Substitutions in an antibody Fv modelled against a mycobacterial metal transport protein

The target, a putative heavy metal transport/detoxification protein from Mycobacterium: MTQQTFAVTGLRCGGCVDTVKQVLLKLDGVKDVDVTLQTAAASSVRIETDRLLEQQRVQEALATKGDFQIQP

The starting Fv: VH: EVKLVESGGGLVQPGGSLRLACATSGFTFSKYSMSWVRQPPGKALEWLGFILNEKYNDTTEYSASVKGRFTISRDNSQSSLYLQMNTLRAEDSATYYCARDLSEDFGIFDYWGQGTLVTVSA VL: DIVMTQSPSSLAVSAGEKVTMNCKSSQSLLLEFFDKNYLAWYQQKPGQSPKLLIYWASTRHSGVPDRFTGSGSGTDFALTISSVQAEDLAVYYCKQYFDLFTFGGGTKLEIK

The site comprised a helical surface (G14, G15, C16, D18, T19, K21, Q22, L25 and K26) and the loop residues R12, C13, L37, T39 and A40. Binder residues are marked HC or LC for heavy or light chain, and unmarked residues belong to the target. Numbering runs sequentially along each chain.

All structures and binding outcomes here were computed, and none was measured. Each candidate was built on the incumbent, the best design up to that point, and compared with it.

The first candidate was LC L31→F + LC D99→Y. The leucine in CDR-L1 had rested against D18, T19 and Q22, while the aspartate in CDR-L3 formed a salt bridge with R12. The predicted verdict was detrimental. No reliable bound structure emerged, and the starting design stayed. Losing the charge pair or crowding the helix with a ring could each have been responsible.

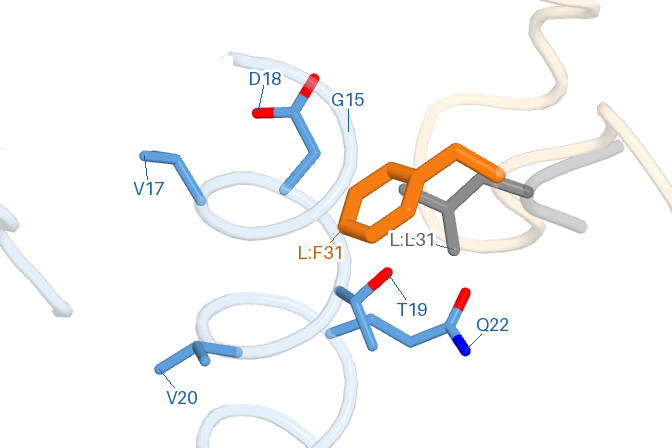
LC L31→F overlaid on the earlier pose near D18, T19 and Q22, with the old side chain gray, the new one orange and target residues blue. Each close-up shows one of several predicted models, with close polar atoms joined by dashes; the text goes by what most predictions agree on, which may be fewer bonds.

Next came HC F106→L + LC F33→L. HC F106, in CDR-H3, had lain against G14 and L37. LC F33, in CDR-L1, covered Q22, L25 and K26 and hydrogen-bonded to Q22 through its backbone. With both leucines in, predicted binding went down sharply, and the complex could not be modelled with confidence. Leucine is hydrophobic but lacks a broad, flat face, which may have mattered at either position.

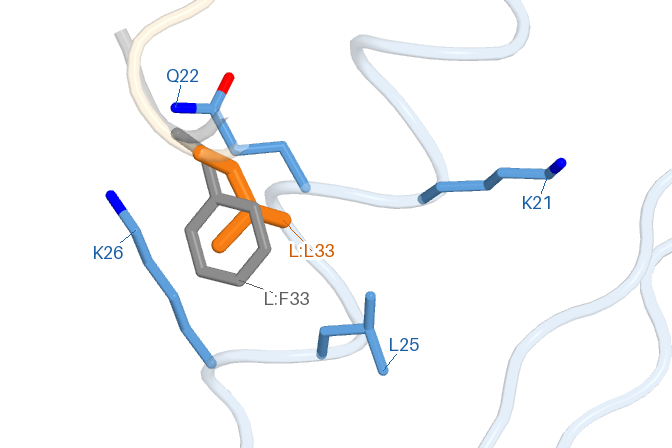
LC F33→L beside K21, Q22, L25 and K26.

HC F106→Y added a hydroxyl to that same ring over G14 and L37. In its presence, modelled binding appeared greatly enhanced, and this became the incumbent. The tyrosine kept G14, traded L37 for D18 and hydrogen-bonded to D18. Elsewhere, HC D105 gained a backbone hydrogen bond with G14 and HC T59 a hydrogen bond to T39, while LC F98 lost its backbone bond and packing with G15. Tyrosine probably suited this spot because a ring can lie close against glycine while its hydroxyl donates to a neighbouring carboxylate.

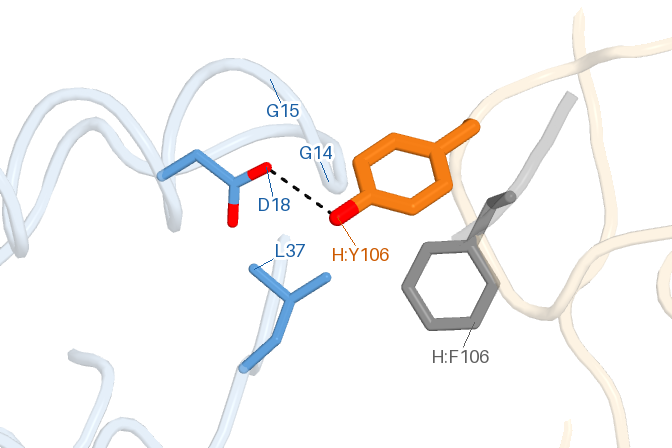
HC F106→Y with G14, G15, D18 and L37.

LC F33→G removed the side chain covering Q22, L25 and K26. Predicted binding was far weaker than the incumbent's, with no dependable pose. Glycine could in principle still make the backbone bond to Q22, so the likely costs were lost packing and a floppier loop.

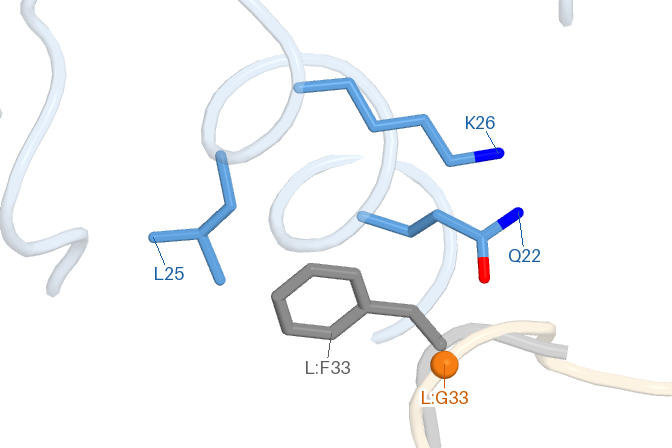
LC F33→G overlaid on the earlier pose beside Q22, L25 and K26.

LC Y97→Q + LC F98→W changed adjacent CDR-L3 residues. Both had only grazed C13 and G15, with LC F98 also near C16 and T19. The computed verdict was strongly detrimental. The replacements remained just as peripheral, so the contacts did not explain the drop.

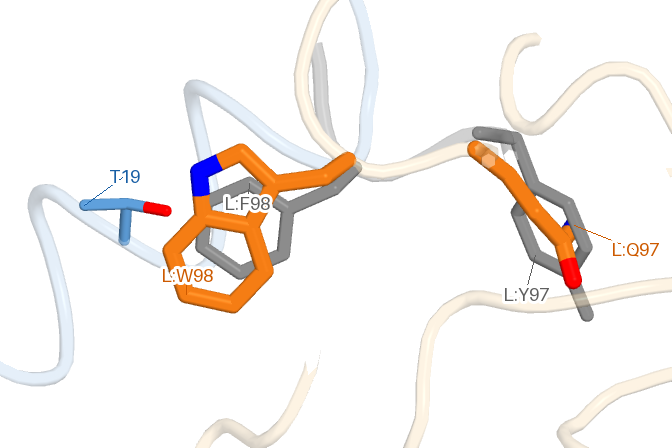
LC Y97→Q + LC F98→W near T19.

HC Y106→D replaced the ring that lay on G14 and hydrogen-bonded to D18. Expected binding fell steeply, and no convincing complex was obtained. Aspartate presumably did double damage, removing the packing surface and placing a negative charge beside the target's own.

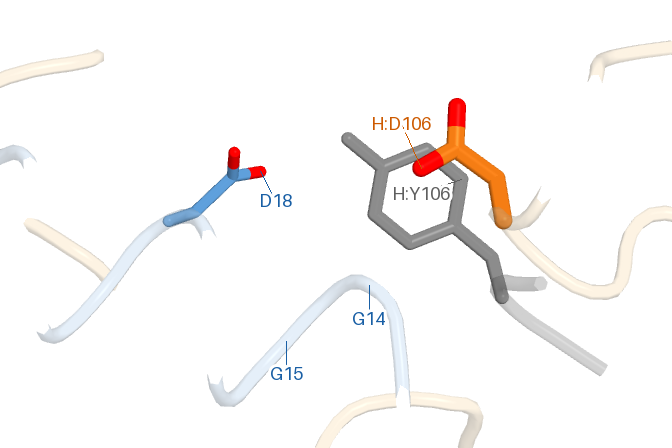
HC Y106→D with G14, G15 and D18.

LC Y38→H altered a CDR-L1 tyrosine that sat against G15 and D18 and also hydrogen-bonded to D18. With histidine present, modelled binding appeared greatly diminished and the pose was uncertain. Histidine can donate a hydrogen bond, but it is shorter and may have been unable to reach D18 while covering G15.

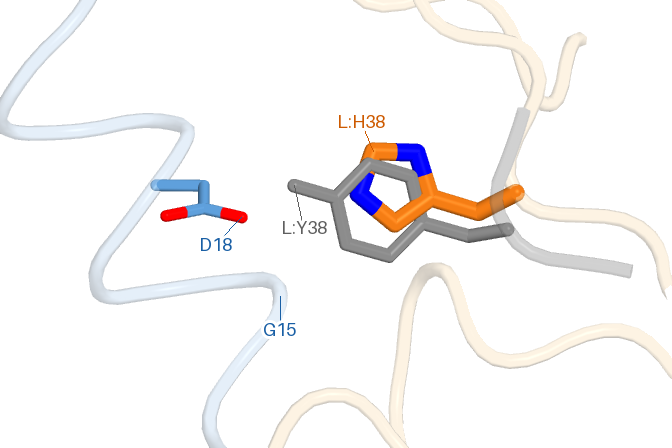
LC Y38→H beside G15 and D18.

LC D99→P + LC F101→L changed the salt-bridge partner of R12 and a CDR-L3 ring that brushed C13. This variant's predicted binding was much weaker than the incumbent's, without a trustworthy pose. Proline removes the charge and restricts the backbone, but the leucine could also have contributed.

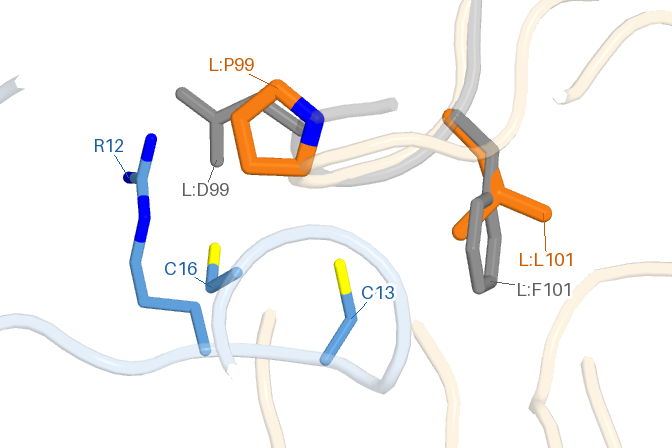
LC D99→P + LC F101→L overlaid on the earlier pose near R12, C13 and C16.

LC F34→K put a flexible, charged side chain where a CDR-L1 ring had rested on D18, K21 and Q22. The predicted effect was heavily detrimental, and the binder could not be placed reliably. Although lysine might have paired with D18, it would also have been near the positive K21 and offered less packing surface.

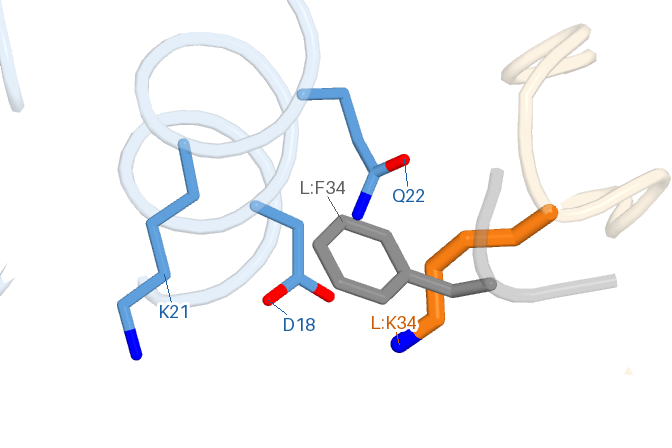
LC F34→K near D18, K21 and Q22.

LC F34→Y kept the ring on that same patch and added a hydroxyl. Computed binding went down. The tyrosine still touched D18 and Q22 but left K21, and LC E32 lost a salt bridge with K26. Unlike at HC 106, the hydroxyl found no hydrogen-bond partner on the target, and it may have nudged the loop out of position.

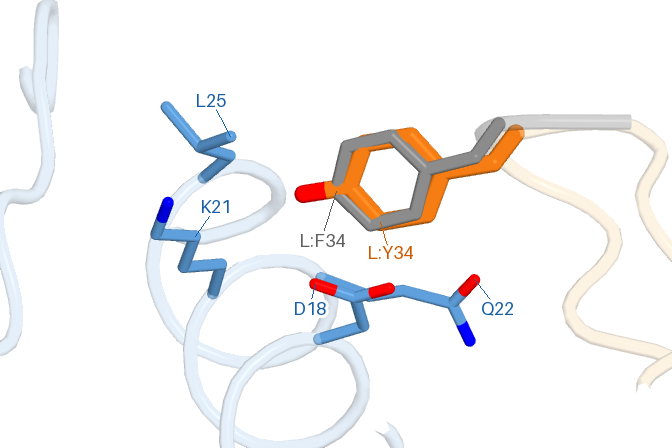
LC F34→Y with D18, K21, Q22 and L25.

LC F33→S + LC F34→R replaced both rings along the stretch from D18 to K26. In their presence, predicted binding appeared severely diminished, with no credible bound model. That agreed with the earlier glycine and lysine results, though the blame could not be divided.

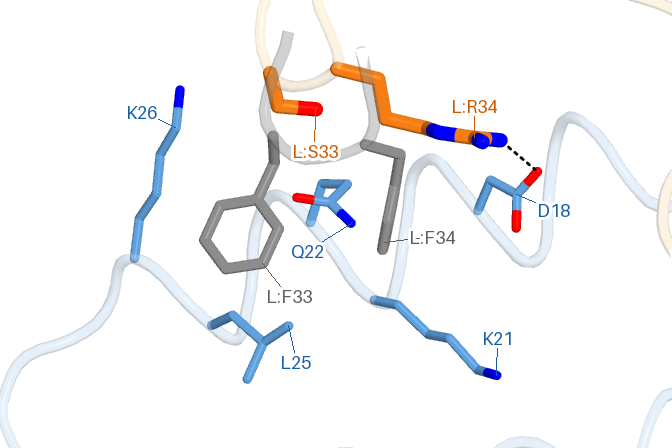
LC F33→S + LC F34→R along D18, K21, Q22, L25 and K26.

LC Y97→K changed a residue with only glancing contact to C13 and G15. Its modelled binding was far weaker than the incumbent's, and the pose was unresolved. Such light contact could hardly explain this. Perhaps the position supported the binder's own loops and tolerated a charge poorly.

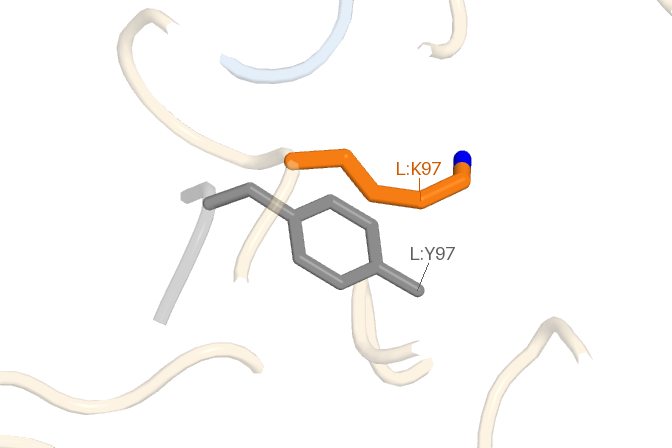
LC Y97→K, with no target residue close enough to be drawn.

LC L31→N swapped the leucine against D18, T19 and Q22 for a polar residue of similar size. The computed verdict was detrimental. Asparagine hydrogen-bonded to Q22 and HC E61 gained contact with T39, but the leucine's packing vanished, and LC E32 lost its hydrogen bonds to Q22 and its salt bridge with K26. The new bond apparently did not repay those losses.

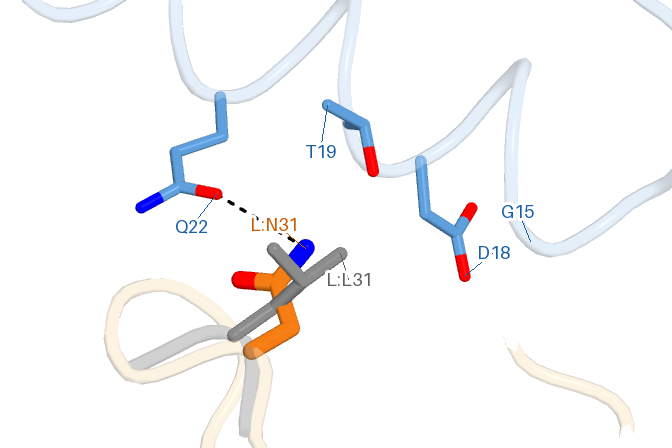
LC L31→N with G15, D18, T19 and Q22.

LC F34→G stripped away the ring over D18, K21 and Q22. Predicted binding dropped a long way, and no reliable pose was found. Lost packing, extra flexibility in CDR-L1 or both could have been the cause.

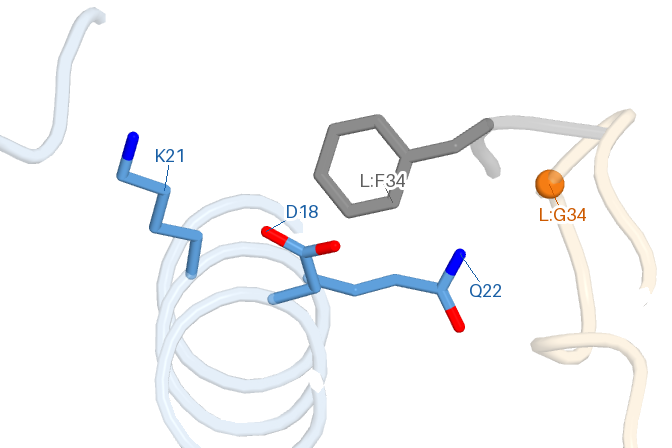
LC F34→G beside D18, K21 and Q22.

HC D105→T + LC F98→V changed both CDR3 loops. The aspartate had touched G14 and L37 and shared a backbone hydrogen bond with G14, while the phenylalanine only skimmed C13, G15, C16 and T19. With this pair, modelled binding appeared enhanced, and both substitutions were carried forward. Threonine retained the backbone bond and the L37 contact, and added a side-chain hydrogen bond to the backbone of G14. It also removed a negative charge that had been close to D18 in the starting model. Valine stayed peripheral, making threonine the more plausible contributor, but neither was tested alone.

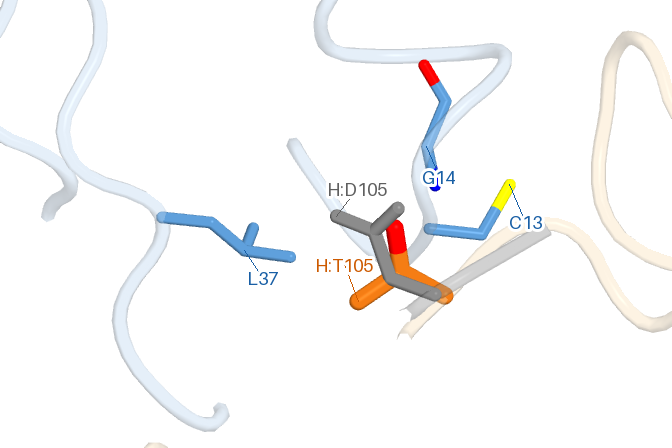
HC D105→T with C13, G14 and L37.

The next candidate was HC F50→Y + LC F34→N. The CDR-H2 phenylalanine, originally against T39, by now only brushed R12 and C13, while LC F34 still covered D18, K21 and Q22. Predicted binding was stronger than the incumbent's, so this design took over. HC Y50 lay against R12 and hydrogen-bonded to its backbone. HC L52 gained contact with T39, HC T59 with A40 and HC T105 with C13. LC N34 made only faint contact with D18, and LC F33 lost K26 but now extended over D18 and K21.

Since the other replacements at LC 34 had fared poorly, the tyrosine may have outweighed a cost there. Alternatively, a small neutral amide may have preserved the loop's shape while letting the neighbouring ring move in. The paired change could not distinguish these explanations.

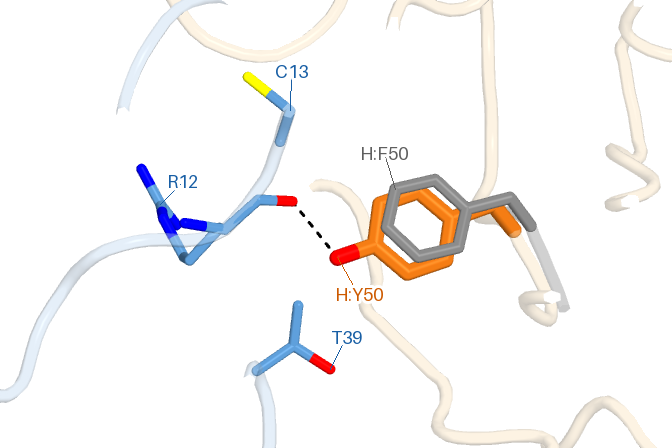
HC F50→Y with R12, C13 and T39.

LC F33→Y added a hydroxyl to the ring now spanning D18, K21, Q22 and L25. The computed effect was inconsequential, and the incumbent stayed. Tyrosine preserved the packing and the backbone bond to Q22 and added a hydrogen bond to D18. With HC Y106 and LC Y38 already bonded to that carboxylate, another donor may have offered little over water.

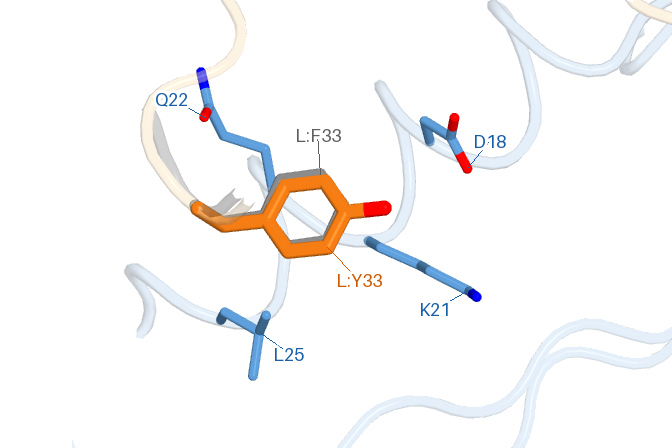
LC F33→Y with D18, K21, Q22 and L25.

HC T59→S + LC Y97→I changed a CDR-H2 threonine that hydrogen-bonded to T39 and touched A40, along with the tyrosine grazing G15. Expected binding stayed put, and neither substitution was kept. Serine held the T39 bond but lost A40, and isoleucine remained marginal. Unless opposing effects cancelled, the hydroxyl was sufficient at HC 59 and a nonaromatic hydrophobe could serve at LC 97.

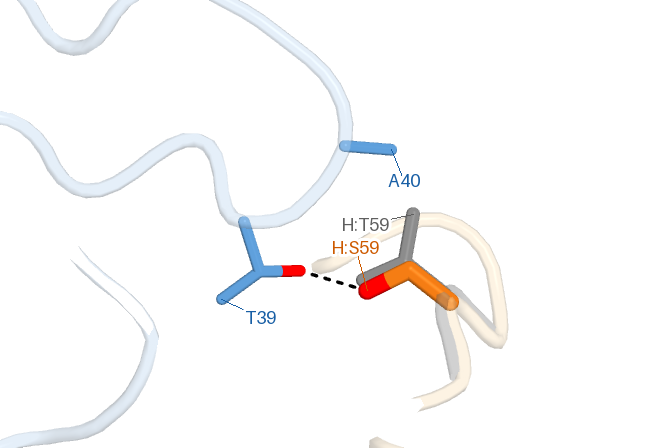
HC T59→S beside T39 and A40.

The best design overall therefore carried HC F50→Y + HC D105→T + HC F106→Y + LC F34→N + LC F98→V. Its interface was modelled confidently, and its predicted binding was far better than that of the starting Fv.

The final sequence: VH: EVKLVESGGGLVQPGGSLRLACATSGFTFSKYSMSWVRQPPGKALEWLGYILNEKYNDTTEYSASVKGRFTISRDNSQSSLYLQMNTLRAEDSATYYCARDLSETYGIFDYWGQGTLVTVSA VL: DIVMTQSPSSLAVSAGEKVTMNCKSSQSLLLEFNDKNYLAWYQQKPGQSPKLLIYWASTRHSGVPDRFTGSGSGTDFALTISSVQAEDLAVYYCKQYVDLFTFGGGTKLEIK

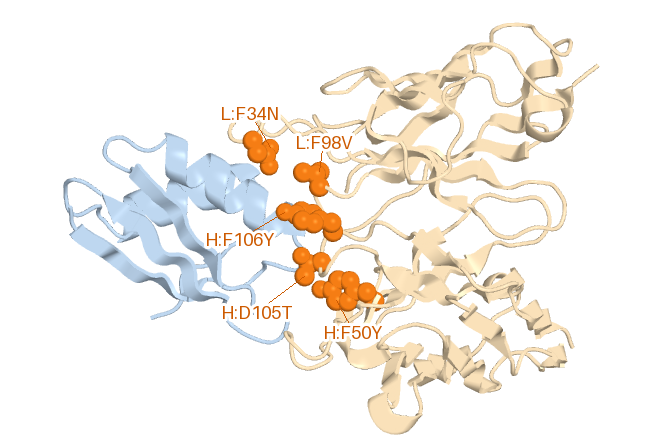
The final complex, with the target pale blue, the binder pale orange and side chains that differ from the start as orange spheres.

For this target, the predictions favored tyrosines at HC 106 and LC 38, lying over G14 and G15 and hydrogen-bonding to D18. Further along the helix, they favored leucine at LC 31 and an aromatic ring, either phenylalanine or tyrosine, at LC 33. The best model also had LC E32 bonded to Q22, threonine at HC 105 engaging the backbone of G14, and tyrosine at HC 50 engaging that of R12. Acidic residues at LC 99 and HC 61 paired with R12, while HC Y56 covered L37 and a small hydroxyl-bearing residue at HC 59 met T39. Several of these preferences rested on paired substitutions or modelled contacts alone.

The predictions argued against a negative charge at HC 106 beside D18, a shorter ring at LC 38, lysine at LC 34 or LC 97, and glycine at LC 33 or LC 34. Asparagine at LC 34 was supported only alongside HC Y50. An extra hydrogen bond was no guarantee of a predicted gain, and the clearest benefit came where a hydroxyl reached a partner while its ring stayed against the target.